# Fitting a Nanobody to an ANTAR Domain-Containing Protein

A helical surface that mixes small hydrophobic side chains with charged ones poses a double problem. A binder must cover the nonpolar patches while leaving each charge either exposed to water or suitably paired. This site on an ANTAR domain-containing protein presented such a mixture, with alanines and valines lying among arginines and glutamates.

Target sequence: MDPKEHRTEELTDEVLADEITLLGELMASAAAAGRPLTQAEVDQALGLADRADDVRERLDEHAVVERATGYIAETRGLDMSQARSVLRAAAAEAGVAEVDAAREVLKGPSLASREPRE

Starting nanobody sequence: QVQLQESGGGLVQPGGSLRLSCAASGSISDINPMGWYRQTPGNQRELVATIVPGIAELYADSLKGRFTISRENAENTVYLQMNSLKPEDTAIYYCKYVEVLPGDRTEDYWGQGTQVTVSS

A model of the two together, with the target as the first chain:
């Protein structure tokens, strides 16, 4: 059972409060195990790694999408709104998440499309 | 108004290769995605590959490594190189152009299709 309601606002403060609470639960779990737990084991056992990783992943994904959007805008002389629409359309056509399309953009199409392959 | 003409389909033995071409004409913008889809009888069209010219190429996961999409900047032509062809690749292959409009709207344009048959 999730003891907390998730909110998308004030995420930084909410994440800090969650971390303090989960740290207390972590100490209880270590005592139950009868041996020291690694940081990774602790995070995994209480879901802390998943929660912290989710926030970091969302921030990382936002940065990737923004970078890819900027690359398209610069390369094609588009404003950021137009560039974002192009990225979304490419993702929709490929049936992938926008961040996955963004990652392909940042890999550089020149690797696949520029190499002689015939 | 956009018109698409596919070519390059045909009959090929398993393990063989084909190169499909899609010539686009009309009001074409190189910021818009173009791609290839395929359809077998009784099934929906499925993605093969899509390209935003000079920016990105995206493929169906199962086809990565065998198929390559590309575009020549000066030709308004998109190519699909198909290698190591298998009988299950037999399908009608369609070219698609997606016009991106303000407000995240899109308009789809399709070619008439070209038949690819892979049989032993």
């Amino acid at each position: 059972m999730d003891p907390k309601e998730h909110r998308t606002e004030e995420l930084t403060d909410e994440v800090l409060a969650d971390e303090i609470t989960l740290l207390g639960e972590l100490m209880a779990s270590a005592a139950a195990a009868g041996r020291p737990l690694t940081q990774a084991e602790v995070d995994q056992a209480l879901g802390l790694a998943d929660r912290a990783d989710d926030v970091r992943e969302r921030l990382d994904e936002h940065a990737v999408v923004e970078r890819a959007t900027g690359y398209i805008a610069e390369t094609r002389g588009l404003d950021m709104s137009q560039a974002r629409s192009v990225l979304r359309a490419a993702a929709a056509e490929a049936g992938v998440a926008e961040v996955d399309a963004a990652r392909e953009v940042l890999k550089g199409p020149s690797l696949a499309s520029r190499e002689p392959r015939e | 108004q956009v018109q698409l003409q596919e070519s390059g389909g045909g009959l090929v033995q398993p393990g063989g290769s084909l190169r499909l071409s899609c010539a686009a004409s009309g009001s074409i913008s190189d910021i818009n995605p173009m791609g290839w889809y395929r359809q077998t009888p009784g099934n929906q069209r499925e993605l093969v590959a899509t390209i935003v010219p000079g920016i990105a190429e995206l493929y169906a996961d199962s086809l990565k490594g065998r198929f390559t999409i590309s575009r020549e900047n000066a030709e308004n032509t998109v190519y699909l190189q198909m290698n190591s062809l298998k009988p299950e690749d037999t399908a009608i292959y369609y070219c698609k152009y997606v016009e991106v409009l303000p407000g995240d709207r899109t308009e789809d344009y399709w070619g008439q299709g070209t038949q690819v048959t892979v049989s032993s």

All structures and binding effects here were predicted by a model, and experiments might show otherwise. Each design was made from, and compared with, the best sequence so far, called the template. Mutations are always in the nanobody, whose binding loops are CDR1, CDR2 and CDR3. Numbering is sequential along each chain and follows no antibody scheme.

## 1. Ile55 to Tyr and Thr106 to Glu

Ile55 in CDR2 nestled among the target's Ile72, Thr75, Arg76 and Val105, while Thr106 in CDR3 only grazed target Ala89. With Tyr55 and Glu106 in place, the binder appeared to underperform the template in the prediction. No reliable binding geometry emerged. The tyrosine ring may have been too bulky for the isoleucine's niche, although neither mutation was tested alone.

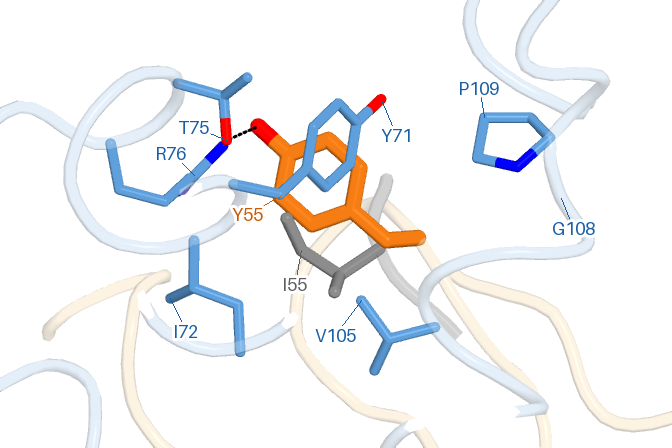
Ile55 to Tyr, with the old side chain gray, the new one orange, and target residues including Ile72, Thr75, Arg76 and Val105 blue. In every panel, a dashed line is a polar contact in that particular model; a bond that most other predictions lack is treated as absent in the text.

## 2. Pro53 to Glu

Pro53 in CDR2 formed a backbone hydrogen bond with target Arg76. Mutating Pro53 to Glu weakened predicted binding. The model could not place this variant with confidence, so contacts offered no explanation. Proline restricts backbone motion, and in this template the loop may have depended on that restraint.

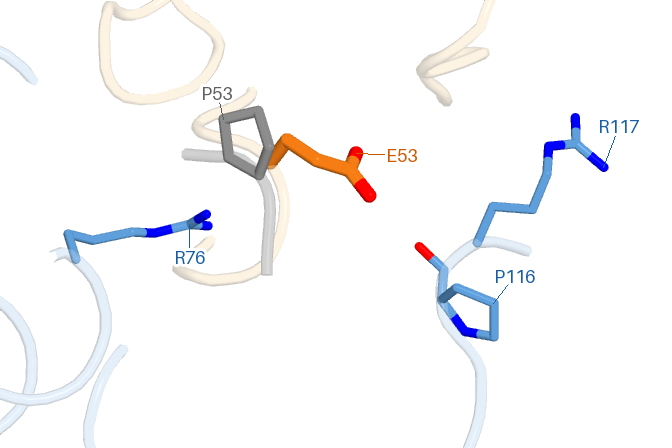
Pro53 to Glu, shown with target Arg76, Pro116 and Arg117.

## 3. Val98 to Ile and Thr106 to Arg

Within CDR3, Val98 rested against target Glu93, and Thr106 lay at the margin of the interface by target Ala89. In silico, Val98 to Ile with Thr106 to Arg lowered affinity for the target. The bound arrangement was uncertain. Crowding near the target glutamate or the added positive charge could have been responsible.

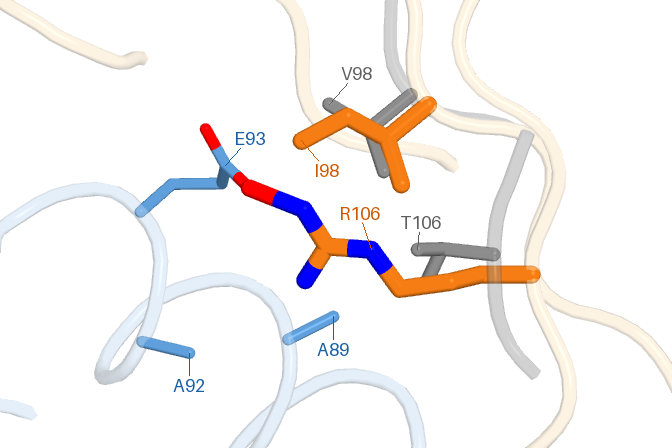
Val98 to Ile and Thr106 to Arg beside target Ala89, Ala92 and Glu93.

## 4. Asp108 to Glu

Asp108 in CDR3 held its negative charge close to that of target Glu93. Introducing Asp108 to Glu left computed affinity essentially unchanged, and the template was kept. The like charges remained neighbors, while binder Pro33 lost contact with target Ala90. Lengthening the side chain presumably did little to relieve any repulsion.

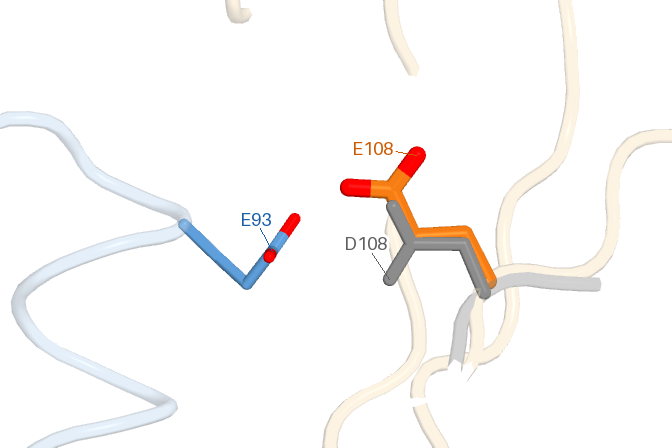
Asp108 to Glu near target Glu93.

## 5. Ile31 to Tyr and Lys96 to Arg

Ile31 in CDR1 leaned on the target's Arg76, Leu78 and Val86. Lys96 in CDR3 lay against target Glu93 and formed a salt bridge with it. When the Tyr31 and Arg96 variant was compared with the template, the predicted advantage went to the template by a wide margin. No dependable complex resulted. Arginine preserves lysine's charge but changes its shape, and tyrosine needs more room than isoleucine, so either could have disturbed the fit.

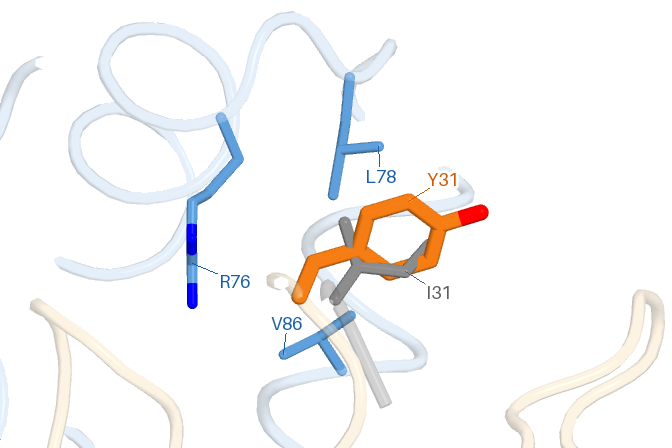
Ile31 to Tyr with target Arg76, Leu78 and Val86.

## 6. Ala56 to Phe and Lys96 to Arg

Ala56 in CDR2 touched target Glu104 and Val105, and binder Lys96 paired with target Glu93. The variant carrying Phe56 and Arg96 was expected to bind less tightly than the template. Its position on the target was unresolved. Both designs containing Arg96 had lost ground, which cast suspicion on that mutation, but each also carried a new aromatic ring.

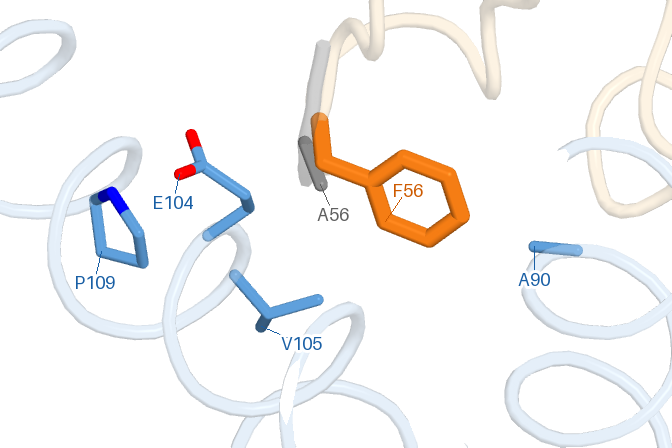
Ala56 to Phe among target Ala90, Glu104, Val105 and Pro109.

## 7. Asp30 to Trp

Asp30 in CDR1 formed a salt bridge with target Arg76. With Asp30 to Trp in place, the modelled binder appeared to fall short of the template. The new contacts could not be assigned. Tryptophan cannot supply a negative charge, so loss of the ion pair, perhaps compounded by bulk, was a plausible cause.

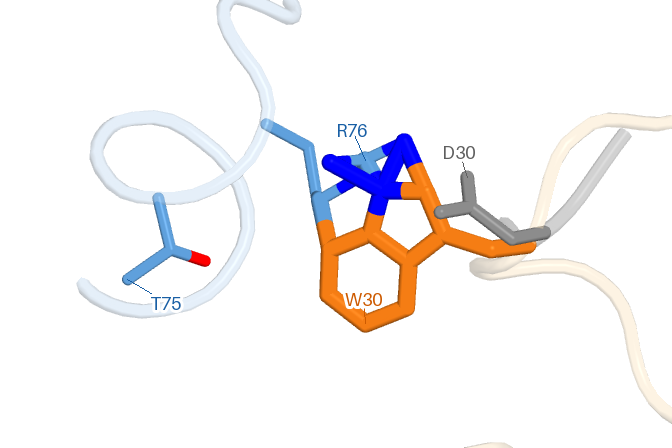
Asp30 to Trp beside target Thr75 and Arg76.

## 8. Ile31 to Leu and Ile55 to Glu

Both binder isoleucines touched target Arg76, with Ile31 also meeting the target's Leu78 and Val86, and Ile55 its Ile72, Thr75 and Val105. Ile31 to Leu with Ile55 to Glu sharply weakened predicted binding. The model found no convincing arrangement. Burying a carboxylate among nonpolar groups is costly, making Glu55 the likelier cause, though leucine's different branching may have contributed.

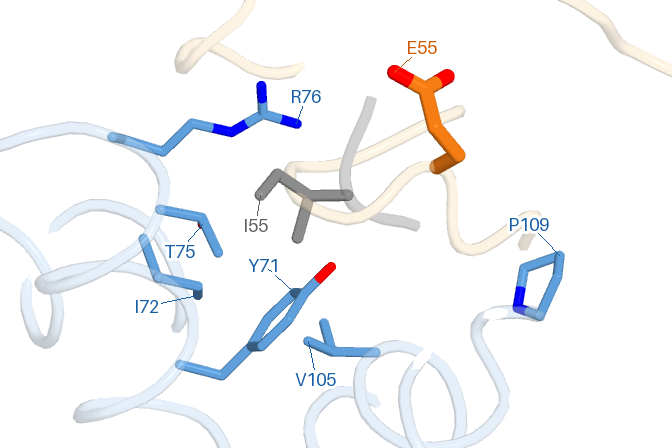
Ile55 to Glu amid target residues including Tyr71, Ile72, Thr75, Arg76 and Val105.

## 9. Val98 to Arg

Binder Val98 made a packing contact with target Glu93. In silico, Val98 to Arg reduced affinity for the target. The structure was too uncertain to show whether a new salt bridge formed. The glutamate already had partners in binder Lys96 and Tyr37, and a long, charged side chain may have fitted poorly beside them.

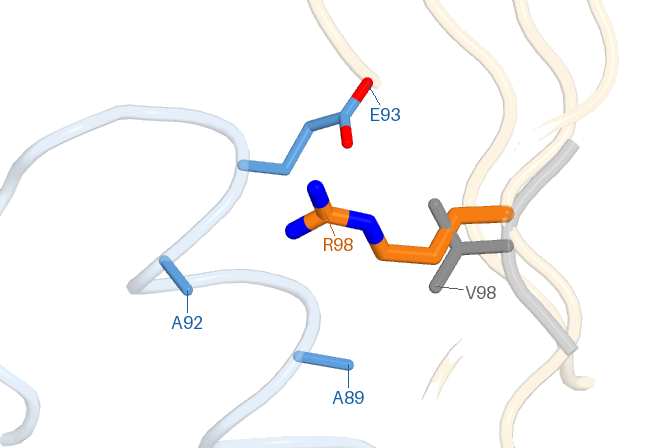
Val98 to Arg with target Ala89, Ala92 and Glu93.

## 10. Asn32 to Asp and Leu58 to Met

Asn32 in CDR1 had no persistent contact with the target, whereas Leu58 in CDR2 covered the target's Ala90, Ala94, Ala101 and Glu104. Introducing Asn32 to Asp and Leu58 to Met increased predicted affinity, and this design became the template.

Met58 covered the same residues, and Asp32 still lacked a steady partner. Binder Pro33 lost touch with target Ala90, as did binder Thr50 with target Glu93. Flexible methionine may have conformed better to the alanine-rich patch, but the contacts did not explain the gain or identify its source.

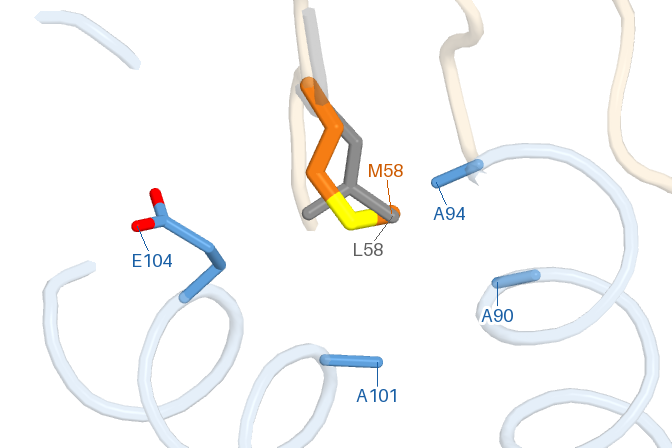
Leu58 to Met against target Ala90, Ala94, Ala101 and Glu104.

## 11. Gly54 to Glu and Lys96 to Tyr

Gly54 in CDR2 lightly brushed the target's Tyr71, Arg76 and Pro109, while binder Lys96 retained its salt bridge to target Glu93. Between the Glu54 and Tyr96 variant and the new template, predicted binding heavily favored the template. The variant had no well-defined placement. Tyrosine removed the charge needed for the bridge, and replacing glycine may also have strained CDR2.

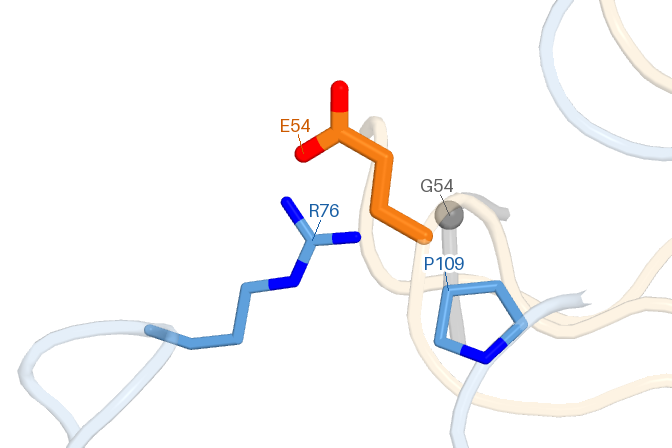
Gly54 to Glu near target Arg76 and Pro109.

## 12. Ala56 to Arg

Binder Ala56 sat against target Glu104 and Val105. The Ala56 to Arg variant was predicted to hold the target less tightly than the template did. Arg56 touched target Glu104 and Lys107 and hydrogen-bonded to the backbone of target Gly108, but the Val105 contact disappeared. Binder framework residue Glu72 also came near the like-charged target Glu115. The new polar contact apparently did not repay these costs.

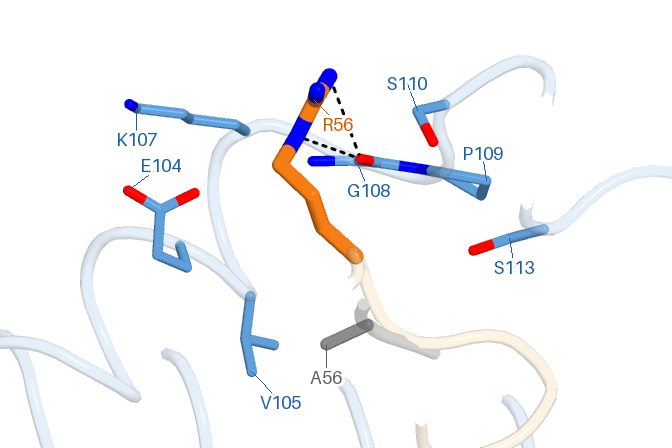
Ala56 to Arg with target residues including Glu104, Val105, Lys107 and Gly108.

## 13. Pro53 to Arg and Asp104 to Gly

Binder Pro53 made its backbone hydrogen bond to target Arg76. Asp104 in CDR3 hydrogen-bonded to target Ser85 and formed a salt bridge with target Arg88. With Arg53 and Gly104 in place, the modelled binder appeared weaker than the template. Arg53 made no lasting target contact and Gly104 merely skimmed Ser85, although binder Thr50 regained target Glu93. The loss of polar bonds at either position could have explained the decline.

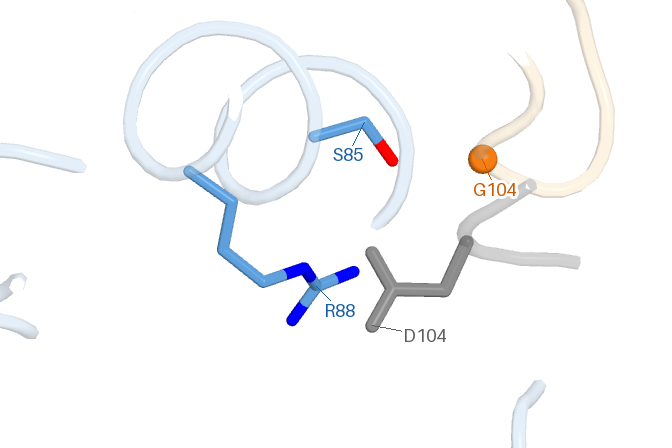
Asp104 to Gly beside target Ser85 and Arg88.

## 14. Val98 to Asn

Binder Val98 presented a compact hydrocarbon surface to target Glu93. Val98 to Asn greatly weakened computed binding. Asn98 still lay against the glutamate, so the contacts alone did not account for the loss. An amide may have been costly to withdraw from water here, or valine's branched shape may have supported the local backbone.

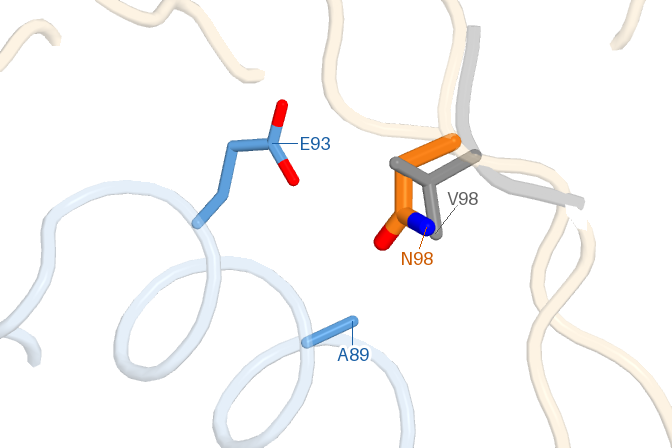
Val98 to Asn with target Ala89 and Glu93.

## 15. Pro33 to Leu and Ala56 to Val

Pro33 in CDR1 touched target Ala89, and binder Ala56 met target Glu104 and Val105. In silico, Pro33 to Leu with Ala56 to Val raised affinity for the target, and both mutations entered the template.

Leu33 spanned target Ala89, Ala90 and Glu93, while Val56 kept both of alanine's partners. Binder Val52 and Ile55 gained contacts with target Val86 and Tyr71, respectively, whereas binder Thr50 and Met58 lost target Ala94 and Ala90. Fuller hydrophobic packing was the likely reason, though the share of each mutation remained unknown.

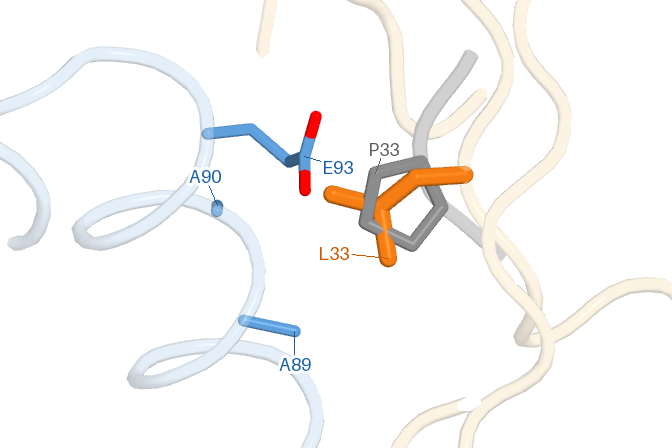
Pro33 to Leu against target Ala89, Ala90 and Glu93.

## 16. Pro53 to Glu

Binder Pro53 still formed its backbone hydrogen bond to target Arg76, now in a template carrying Asp32, Leu33, Val56 and Met58. Introducing Pro53 to Glu increased predicted affinity, and the mutation was carried forward.

Glu53 kept the backbone bond without forming a salt bridge, and binder Met58 recovered target Ala90. The same mutation had been unfavorable in design 2. Perhaps the intervening mutations made proline's rigidity dispensable and allowed a general attraction to the arginine to count, but the contacts did not establish this.

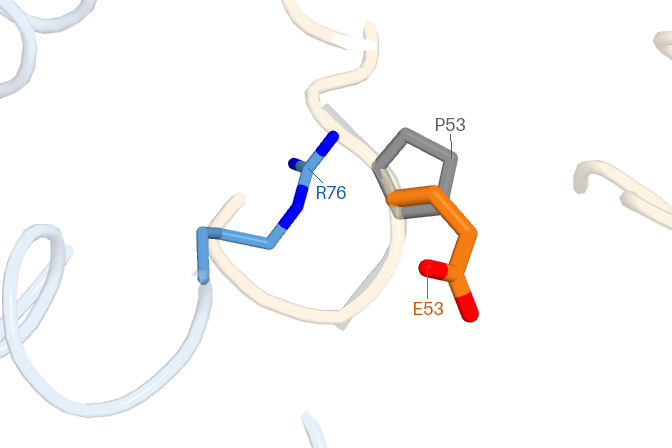
Pro53 to Glu beside target Arg76.

## 17. Thr50 to Ile

In this template, Thr50 in CDR2 again touched target Glu93. The comparison of Thr50 to Ile with the template ended in an approximate tie for predicted binding, so threonine stayed. Ile50 reached target Ala90 as well as Glu93, and binder Leu33 regained a Glu93 contact that had lapsed. Binder Met58 lost target Ala90, however, suggesting that packing had mostly been redistributed.

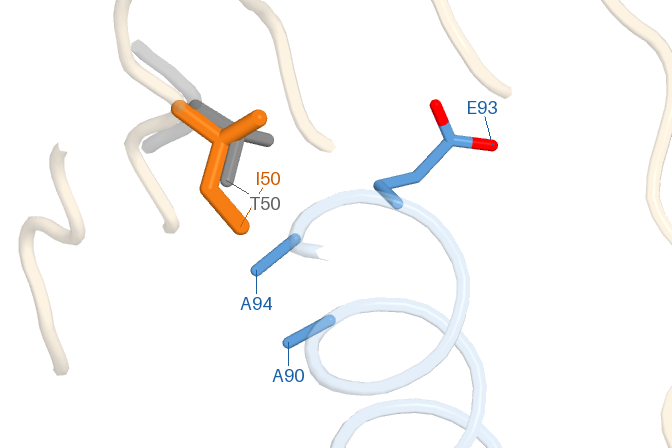
Thr50 to Ile with target Ala90, Glu93 and Ala94.

## What the target asked of a binder

Design 16 was the best overall, with predicted binding far better than that of the starting nanobody. It combined Asn32 to Asp, Pro33 to Leu, Pro53 to Glu, Ala56 to Val and Leu58 to Met.

Final sequence: QVQLQESGGGLVQPGGSLRLSCAASGSISDIDLMGWYRQTPGNQRELVATIVEGIVEMYADSLKGRFTISRENAENTVYLQMNSLKPEDTAIYYCKYVEVLPGDRTEDYWGQGTQVTVSS

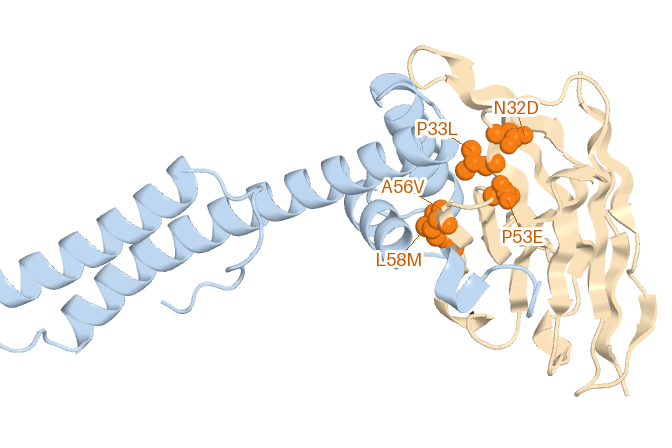
The whole final complex, with the target pale blue, the binder pale orange, and side chains that differ from the start as orange spheres.

The predictions favored moderately sized, nonaromatic hydrophobic side chains against the target helices. In the confidently modelled final interface, binder Ile55 occupied the niche around target Ile72 and Val105, with Val56 alongside. Binder Leu33 and Met58 covered the alanine-rich surface, and Ile31 met target Leu78 and Gln82.

Polar partners complemented this packing. Target Glu93 received a salt bridge from binder Lys96, hydrogen bonds from Tyr37 and a compact neighbor in Val98. Binder Asp104 engaged target Ser85 and Arg88, while Asp30 and Glu53 made backbone hydrogen bonds with target Arg76.

The predictions disfavored aromatic replacements at binder positions 30, 31, 55 and 56, charge at 55 or 56, and replacement of Lys96, Val98 or Asp104, although much of that evidence came from paired mutations. Arginine placed near a target glutamate, at position 56 or 98, also fared poorly. What they favored was preserving the salt bridges to target Glu93 and Arg88, extending nonpolar packing in small steps, and placing glutamate at position 53 only with the other retained mutations present.